User: How can an antibody grip a surface that mixes greasy side chains with acids and bases? The target is an HTH arsR-type domain-containing protein from Thermococcaceae.

Target sequence: MEELKEIMKSHILGNPVRLGIMIFLLPRRKAPFSQIQKVLDLTPGNLDSHIRVLERNGLVKTYKVIADRPRTVVEITDFGMEEAKRFLSSLKAVIDGLDL

Starting Fv: VH: DVQLQESGPSLVKPSQTLSLTCSVTGDSIDRHYWSWIRKFPGNRLEYMGYVNSSGSTHYNPSLKSRISITRDTSKNQYYLDLNSVTTEDTATYYCANLSGDYWGQGTLVTVSA VL: DIVLTQSPATLSVTPGNSVSLSCRASQSVGNNLHWYQQKSHESPRLLIKFAKQRESGIPSRFSGSGSGTDFTLSINSVETEDFGMYFCQQYFSQSTTFGGGTKLEIK

This is the structural model for those sequences.
């Protein structure tokens, strides 16, 4: 019951788009904004809005790198990795109780 | 923009509970992780803990048996309760978002008989 | 706990000169080191996040460097409004601590 309440009330990581971004970044650590956009099939504005929420809460950071032109990179923070794992562990506990 | 303001008593007796309120304007409190920090005489800062957007908490281990951070989304407020205070809990208490972008002005709480 | 040791405890400087403030962590925090300024009677102000990233609105004379355990805040050409306390904070995972601070004062 505690795990289910955490999942239901999580306004940041319980959002399916933001959770998807964090899951994508967990094994990769970082990715170009355009890669996340393409892989998750998001518009640039939609992705930017979600990245700003994540960044405001210390879950990701963004920065520019110089290649043939400036590129924005999105990187999961160490705090973001632990918060995402905490949320996913709660979700796993609920799923395990369902005997799927 | 987002603004934070602490409120509560400025004087608390030893063994009582220190209770503070942080009032948030400019955004919904469920869109941020929120923390309490205190500054002791002598300018030492101590991070006390945070509450996430689902209401789950993480506390400084040195305080974990005495501290409670809660929130009320209908009032757009979050709270600090610190139990069993001593004179060593005399400090300026700040509310802030977890990332440290927004801070309240701070409130001095003195613990004295 | 990760202990942050700031040095020096007090740094006296004439306006216009440059200074460097040190923060050393007892174990690696990667780049999870942040710098705050606190002037008298004010709340802390975030200057630098993730060791090197200047916050929006912070003057370019502030810069951060370092990673792992050794970090530096540099202030080029100190101005009179820069005097006050400077704190480092590590914010690694769910653990966070502050350093003891460096007081920057007029010489």
């Amino acid at each position: 019951m505690e795990e289910l309440k955490e999942i239901m009330k999580s306004h940041i990581l319980g959002n399916p788009v933001r959770l998807g971004i964090m899951i994508f970044l967990l094994p990769r650590r970082k990715a170009p904004f355009s890669q996340i956009q393409k892989v998750l099939d998001l518009t640039p504005g939609n992705l930017d809005s979600h990245i700003r929420v994540l960044e405001r809460n210390g879950l990701v950071k963004t920065y520019k790198v110089i290649a043939d032109r400036p590129r924005t990179v999105v990187e999961i923070t160490d705090f973001g990795m632990e918060e995402a794992k905490r949320f996913l562990s709660s979700l796993k506990a609920v799923i395990d109780g369902l005997d799927l | 923009d987002v603004q934070l303001q602490e409120s509560g008593p400025s004087l608390v007796k030893p063994s009582q509970t220190l209770s503070l309120t942080c009032s948030v304007t400019g955004d919904s409190i469920d869109r941020h992780y929120w923390s309490w920090i205190r500054k002791f005489p002598g300018n030492r800062l101590e991070y006390m803990g945070y509450v996430n957007s689902s209401g789950s908490t993480h506390y400084n281990p040195s305080l974990k048996s005495r501290i409670s951070i809660t929130r009320d989304t209908s009032k757009n407020q979050y709270y600090l309760d610190l139990n069993s205070v001593t004179t060593e809990d005399t400090a300026t208490y700040y509310c802030a978002n977890l990332s440290g972008d927004y801070w309240g002005q701070g409130t001095l709480v003195t613990v004295s008989a | 706990d990760i202990v942050l040791t700031q040095s020096p405890a007090t740094l006296s400087v004439t306006p216009g000169n440059s200074v460097s403030l040190s923060c050393r962590a007892s174990q690696s925090v990667g780049n999870n080191l942040h710098w705050y300024q606190q002037k008298s009677h004010e709340s802390p102000r975030l200057l630098i996040k993730f060791a090197k990233q200047r916050e929006s609105g912070i003057p370019s004379r502030f810069s951060g460097s370092g990673s792992g355990t050794d970090f530096t805040l540099s202030i080029n050409s100190v101005e009179t409004e820069d005097f006050g306390m400077y704190f480092c904070q590590q914010y690694f995972s769910q653990s966070t601590t502050f350093g003891g601070g460096t007081k920057l004062e007029i010489k």

Model: It has to cover the nonpolar parts while finding partners for charges it takes out of water. Here, target I12 and F79 share the site with acidic D78 and E83 and basic R56 and K61. Numbering is sequential along each chain. All structures and binding effects discussed here are computed, not measured.

User: Take N to D at position 31 of VL, where asparagine hydrogen-bonds to target K61.

Model: This is predicted to be helpful and becomes the reference, the best design so far. Aspartate forms a salt bridge with K61, probably gaining by adding charge without changing shape much.

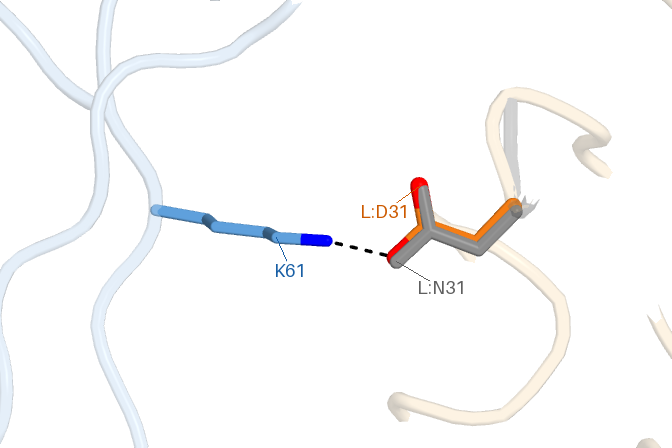
VL N to D at position 31 near K61, with the old side chain gray, the new orange and target residues blue. These views use one predicted model apiece and draw its polar contacts as dashes; the text goes by what most predictions agree on, which may be fewer bonds.

User: What about VH R to V at position 31 and Y to H at position 102? R31 hydrogen-bonds to target N57 through backbone, and Y102 grazes target R56.

Model: The pair is predicted to be harmless, with no gain, so the reference stays. H102 makes no lasting contact, while V31 keeps the backbone bond, which apparently does not need arginine.

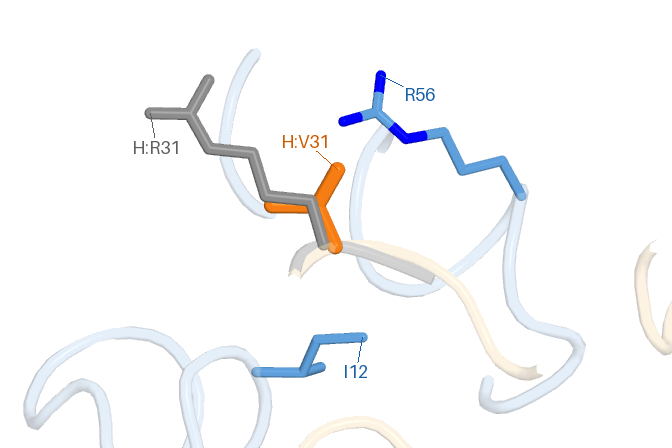
VH R to V at position 31, with target I12 and R56.

User: And VH Y to H at position 33 with S to V at position 99? Y33 lies against target I12, L59, F79 and E83, bonding to E83 and, through backbone, N57. S99 bonds to the target backbone at R56 and G58.

Model: The prediction is harmful. H33 retains N57 and F79 but loses the others, and V99 has no hydroxyl for serine's bonds. Either loss could matter.

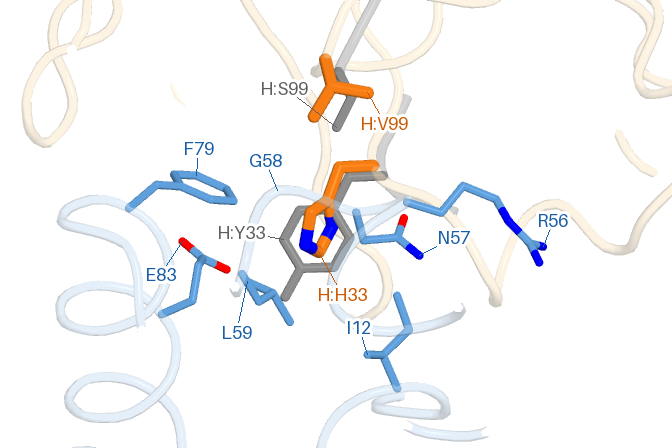
The VH mutations at positions 33 and 99, with target I12, R56, F79 and E83.

User: Suppose VH takes Y to Q at position 50 and S to D at position 56. Y50 touches target F79 and bonds to E83; S56 bonds to target E6.

Model: That is predicted to be very harmful, and no reliable pose emerges. Removing a ring from F79 or placing an acid near E6 could be responsible.

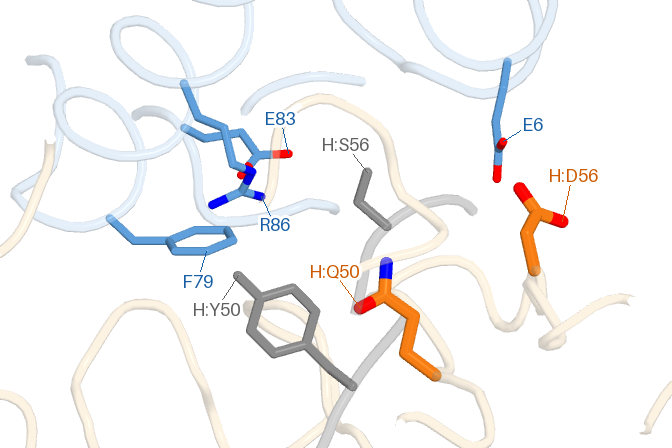
The VH mutations at positions 50 and 56, with target E6, F79 and E83.

User: What if that serine's bond to E6 is tested alone, by S to G at position 56 of VH?

Model: It is predicted to be harmless, though not adopted. Glycine only brushes E6, so the bond seems dispensable, and its loss alone is unlikely to explain the previous variant.

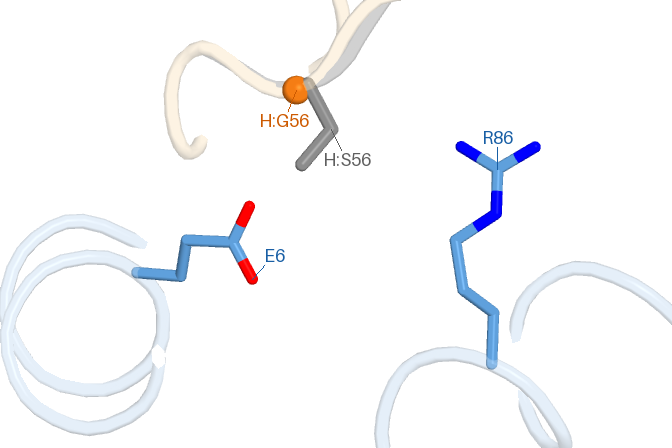
VH S to G at position 56, with target E6 and R86.

User: Consider VH D to A at position 30 and N to Q at position 52. D30 rests on and hydrogen-bonds to target H11; N52 bonds to target E83.

Model: Together they are predicted to be strongly harmful, leaving the pose uncertain. Alanine may cover H11 poorly, or the longer glutamine may misplace its amide at E83.

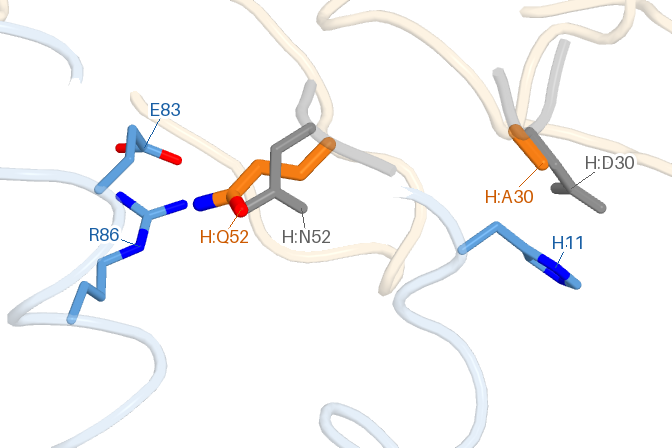
The VH mutations at positions 52 and 30, laid onto the earlier pose, with target H11, E83 and R86.

User: How about VH S to Y at position 53 and L to Y at position 98? S53 touches target I12 and bonds to its backbone; L98 contacts target F79.

Model: This variant is predicted to be very harmful and has no dependable pose. Tyrosine might crowd the I12 loop, but position 98 could also contribute.

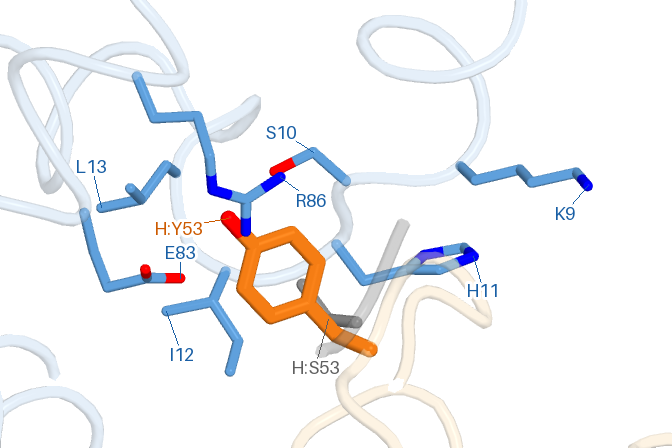
VH S to Y at position 53, with target residues K9 to L13.

User: What does VH Y to H at position 33 do alone, given tyrosine's reach from target I12 to E83?

Model: It is predicted to be severely harmful, with no trustworthy pose. The smaller, more polar ring probably cannot span the nonpolar patch and reach E83. The contacts do not explain why it fares less badly alongside VH V99.

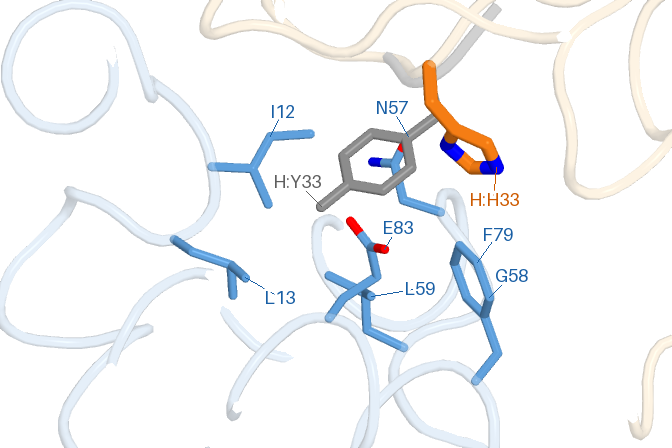
VH Y to H at position 33, laid onto the earlier pose, with target I12, L59, F79 and E83.

User: Now VH H to Y at position 32 and L to W at position 98, which lean on target R56 and F79 respectively?

Model: These are predicted to be helpful, and both enter the reference. Each keeps its partner, and VL Q94 gains contact with target E82. Larger rings may cover the arginine and phenylalanine better, though their contributions cannot be separated.

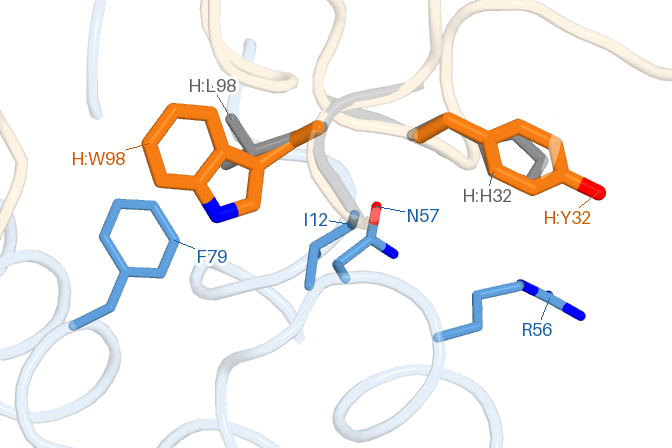
The VH mutations at positions 32 and 98, with target R56 and F79.

User: And S to R at position 99 of VH, replacing the serine bonded to the target backbone at R56 and G58?

Model: The prediction is harmless, and serine stays. R99 lies against R56, bringing like charges together, while VH D101 gains a salt bridge and VH Y102 a hydrogen bond to R56. These effects may cancel.

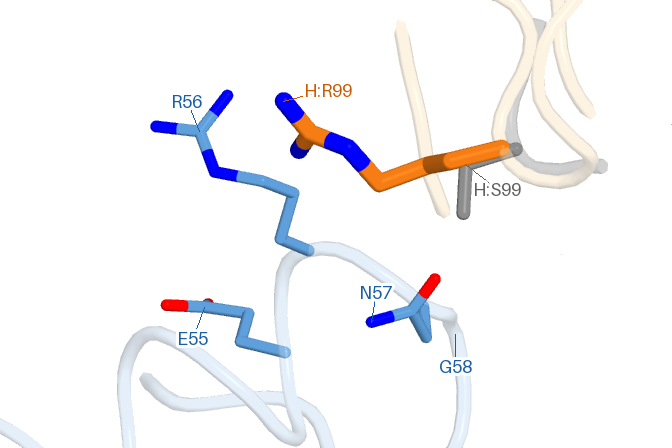
VH S to R at position 99, with target R56 and G58.

User: What about VH Y to H at position 33 with VL D to W at position 31? Y33 spans target I12 to E83, and D31 pairs with target K61.

Model: The combination is predicted to be very harmful, without a credible pose. Tryptophan cannot form the salt bridge, but H33 may suffice to explain the result.

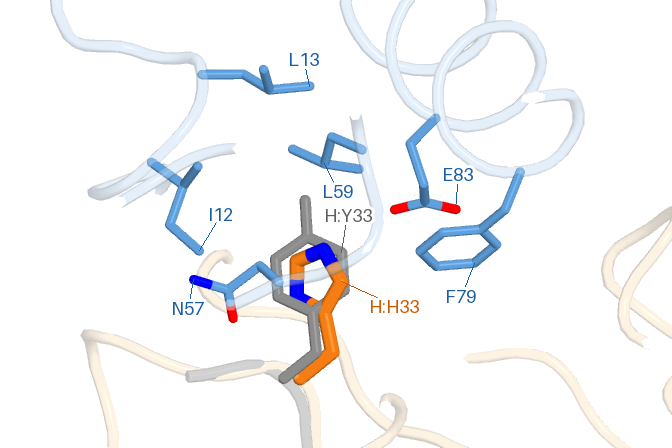
VH Y to H at position 33, with target I12, L59, F79 and E83.

User: Take VH D to I at position 30 and VL S to D at position 93. D30 bonds to target H11; S93 skims target F79 and E82.

Model: They are predicted to be harmless, and the reference stands. I30 contacts H11 without bonding, D93 remains peripheral, and VH Y50 loses a bond to target R86. Covering H11 may be enough.

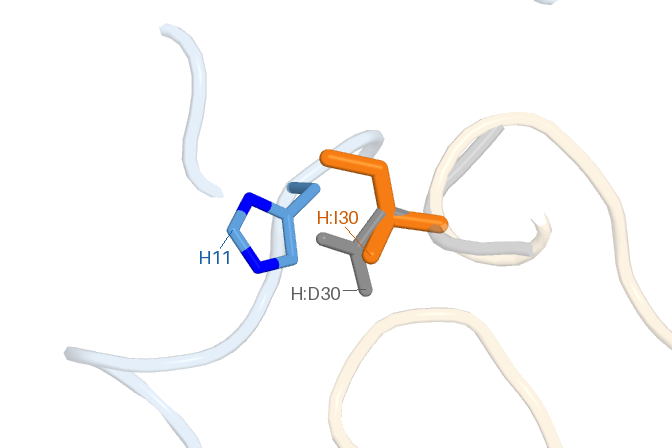
VH D to I at position 30, with target H11.

User: And VH S to L at position 53 with W to F at position 98? Their current partners are target I12 and F79, respectively.

Model: A strongly harmful effect is predicted. L53 touches target H11 instead, losing the I12 backbone bond, while F98 stays on F79. VH Y33 also loses target L59, and VH Y50 loses E83. Bulk at position 53 may shift the interface, though the smaller ring could matter too.

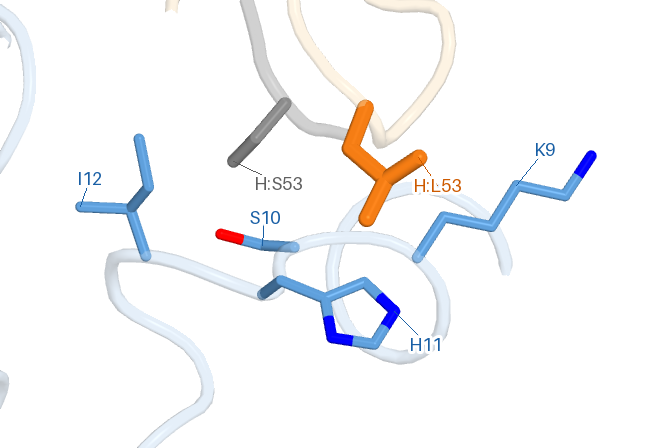
VH S to L at position 53, with target H11 and I12.

User: How about VH R to N at position 31 and S to G at position 54? R31 has its backbone bond to target N57; S54 rests against target E6, K9 and S10.

Model: The pair is predicted to be helpful and joins the reference. N31 keeps the bond, and G54 hardly meets its neighbours. The contacts offer no clear explanation, although glycine might ease the loop's turn.

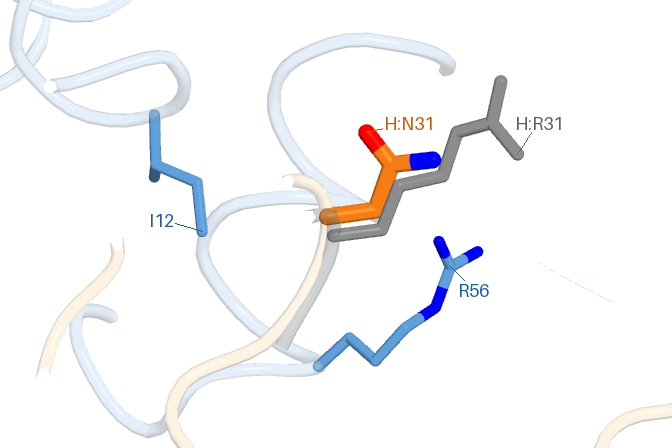
VH R to N at position 31, with target I12 and R56.

User: Consider VL F to G at position 50 and F to K at position 92. F50 lies on target K61 and T77, and F92 on target D78.

Model: This variant is predicted to be helpful and becomes the reference. K92 forms a salt bridge with D78, plausibly suiting that acid better than a ring does. G50 has no stable contact, and two bonds disappear: VH S99 to target G58 and VL N32 to D78. Neither mutation is isolated.

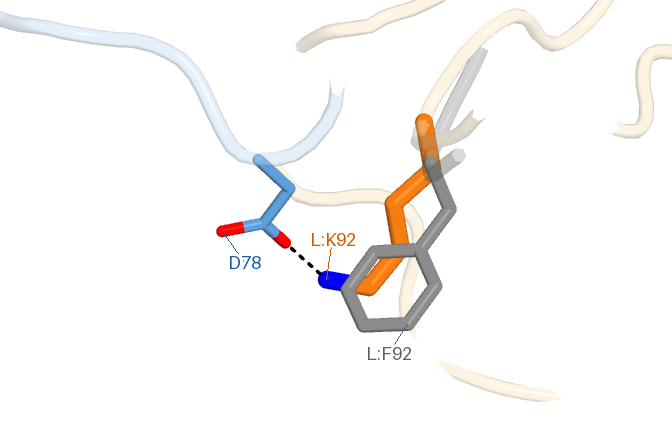
VL F to K at position 92, with target D78.

User: Which design is best overall, and what does this target want?

Model: The current reference is best, with a confidently modelled interface and far better predicted binding than the start. It carries VH N31, Y32, G54 and W98, and VL D31, G50 and K92.

Final Fv: VH: DVQLQESGPSLVKPSQTLSLTCSVTGDSIDNYYWSWIRKFPGNRLEYMGYVNSGGSTHYNPSLKSRISITRDTSKNQYYLDLNSVTTEDTATYYCANWSGDYWGQGTLVTVSA VL: DIVLTQSPATLSVTPGNSVSLSCRASQSVGDNLHWYQQKSHESPRLLIKGAKQRESGIPSRFSGSGSGTDFTLSINSVETEDFGMYFCQQYKSQSTTFGGGTKLEIK

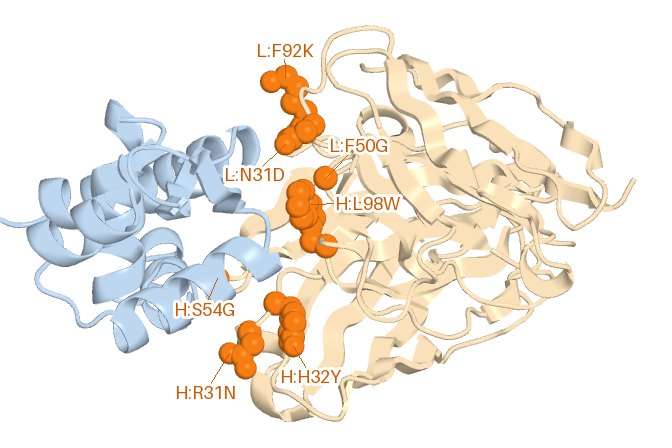
The final complex, with the target pale blue, the binder pale orange and changed side chains as orange spheres.

The predictions favor an aromatic core around target F79: VH Y33, Y50 and W98, with both tyrosines bonding to target E83, supported by VH N52 and VL Q94. VH Y32 covers target R56. Complementary charges flank this core, with VL D31 at target K61 and VL K92 at target D78. VH positions 30, 31, 56 and 99 tolerate some changes.

They most clearly disfavor histidine at VH position 33. Although the evidence comes from paired mutations, they also argue against bulk at VH position 53, where serine bonds to the target's I12 backbone, and against disturbing VH Y50 or N52.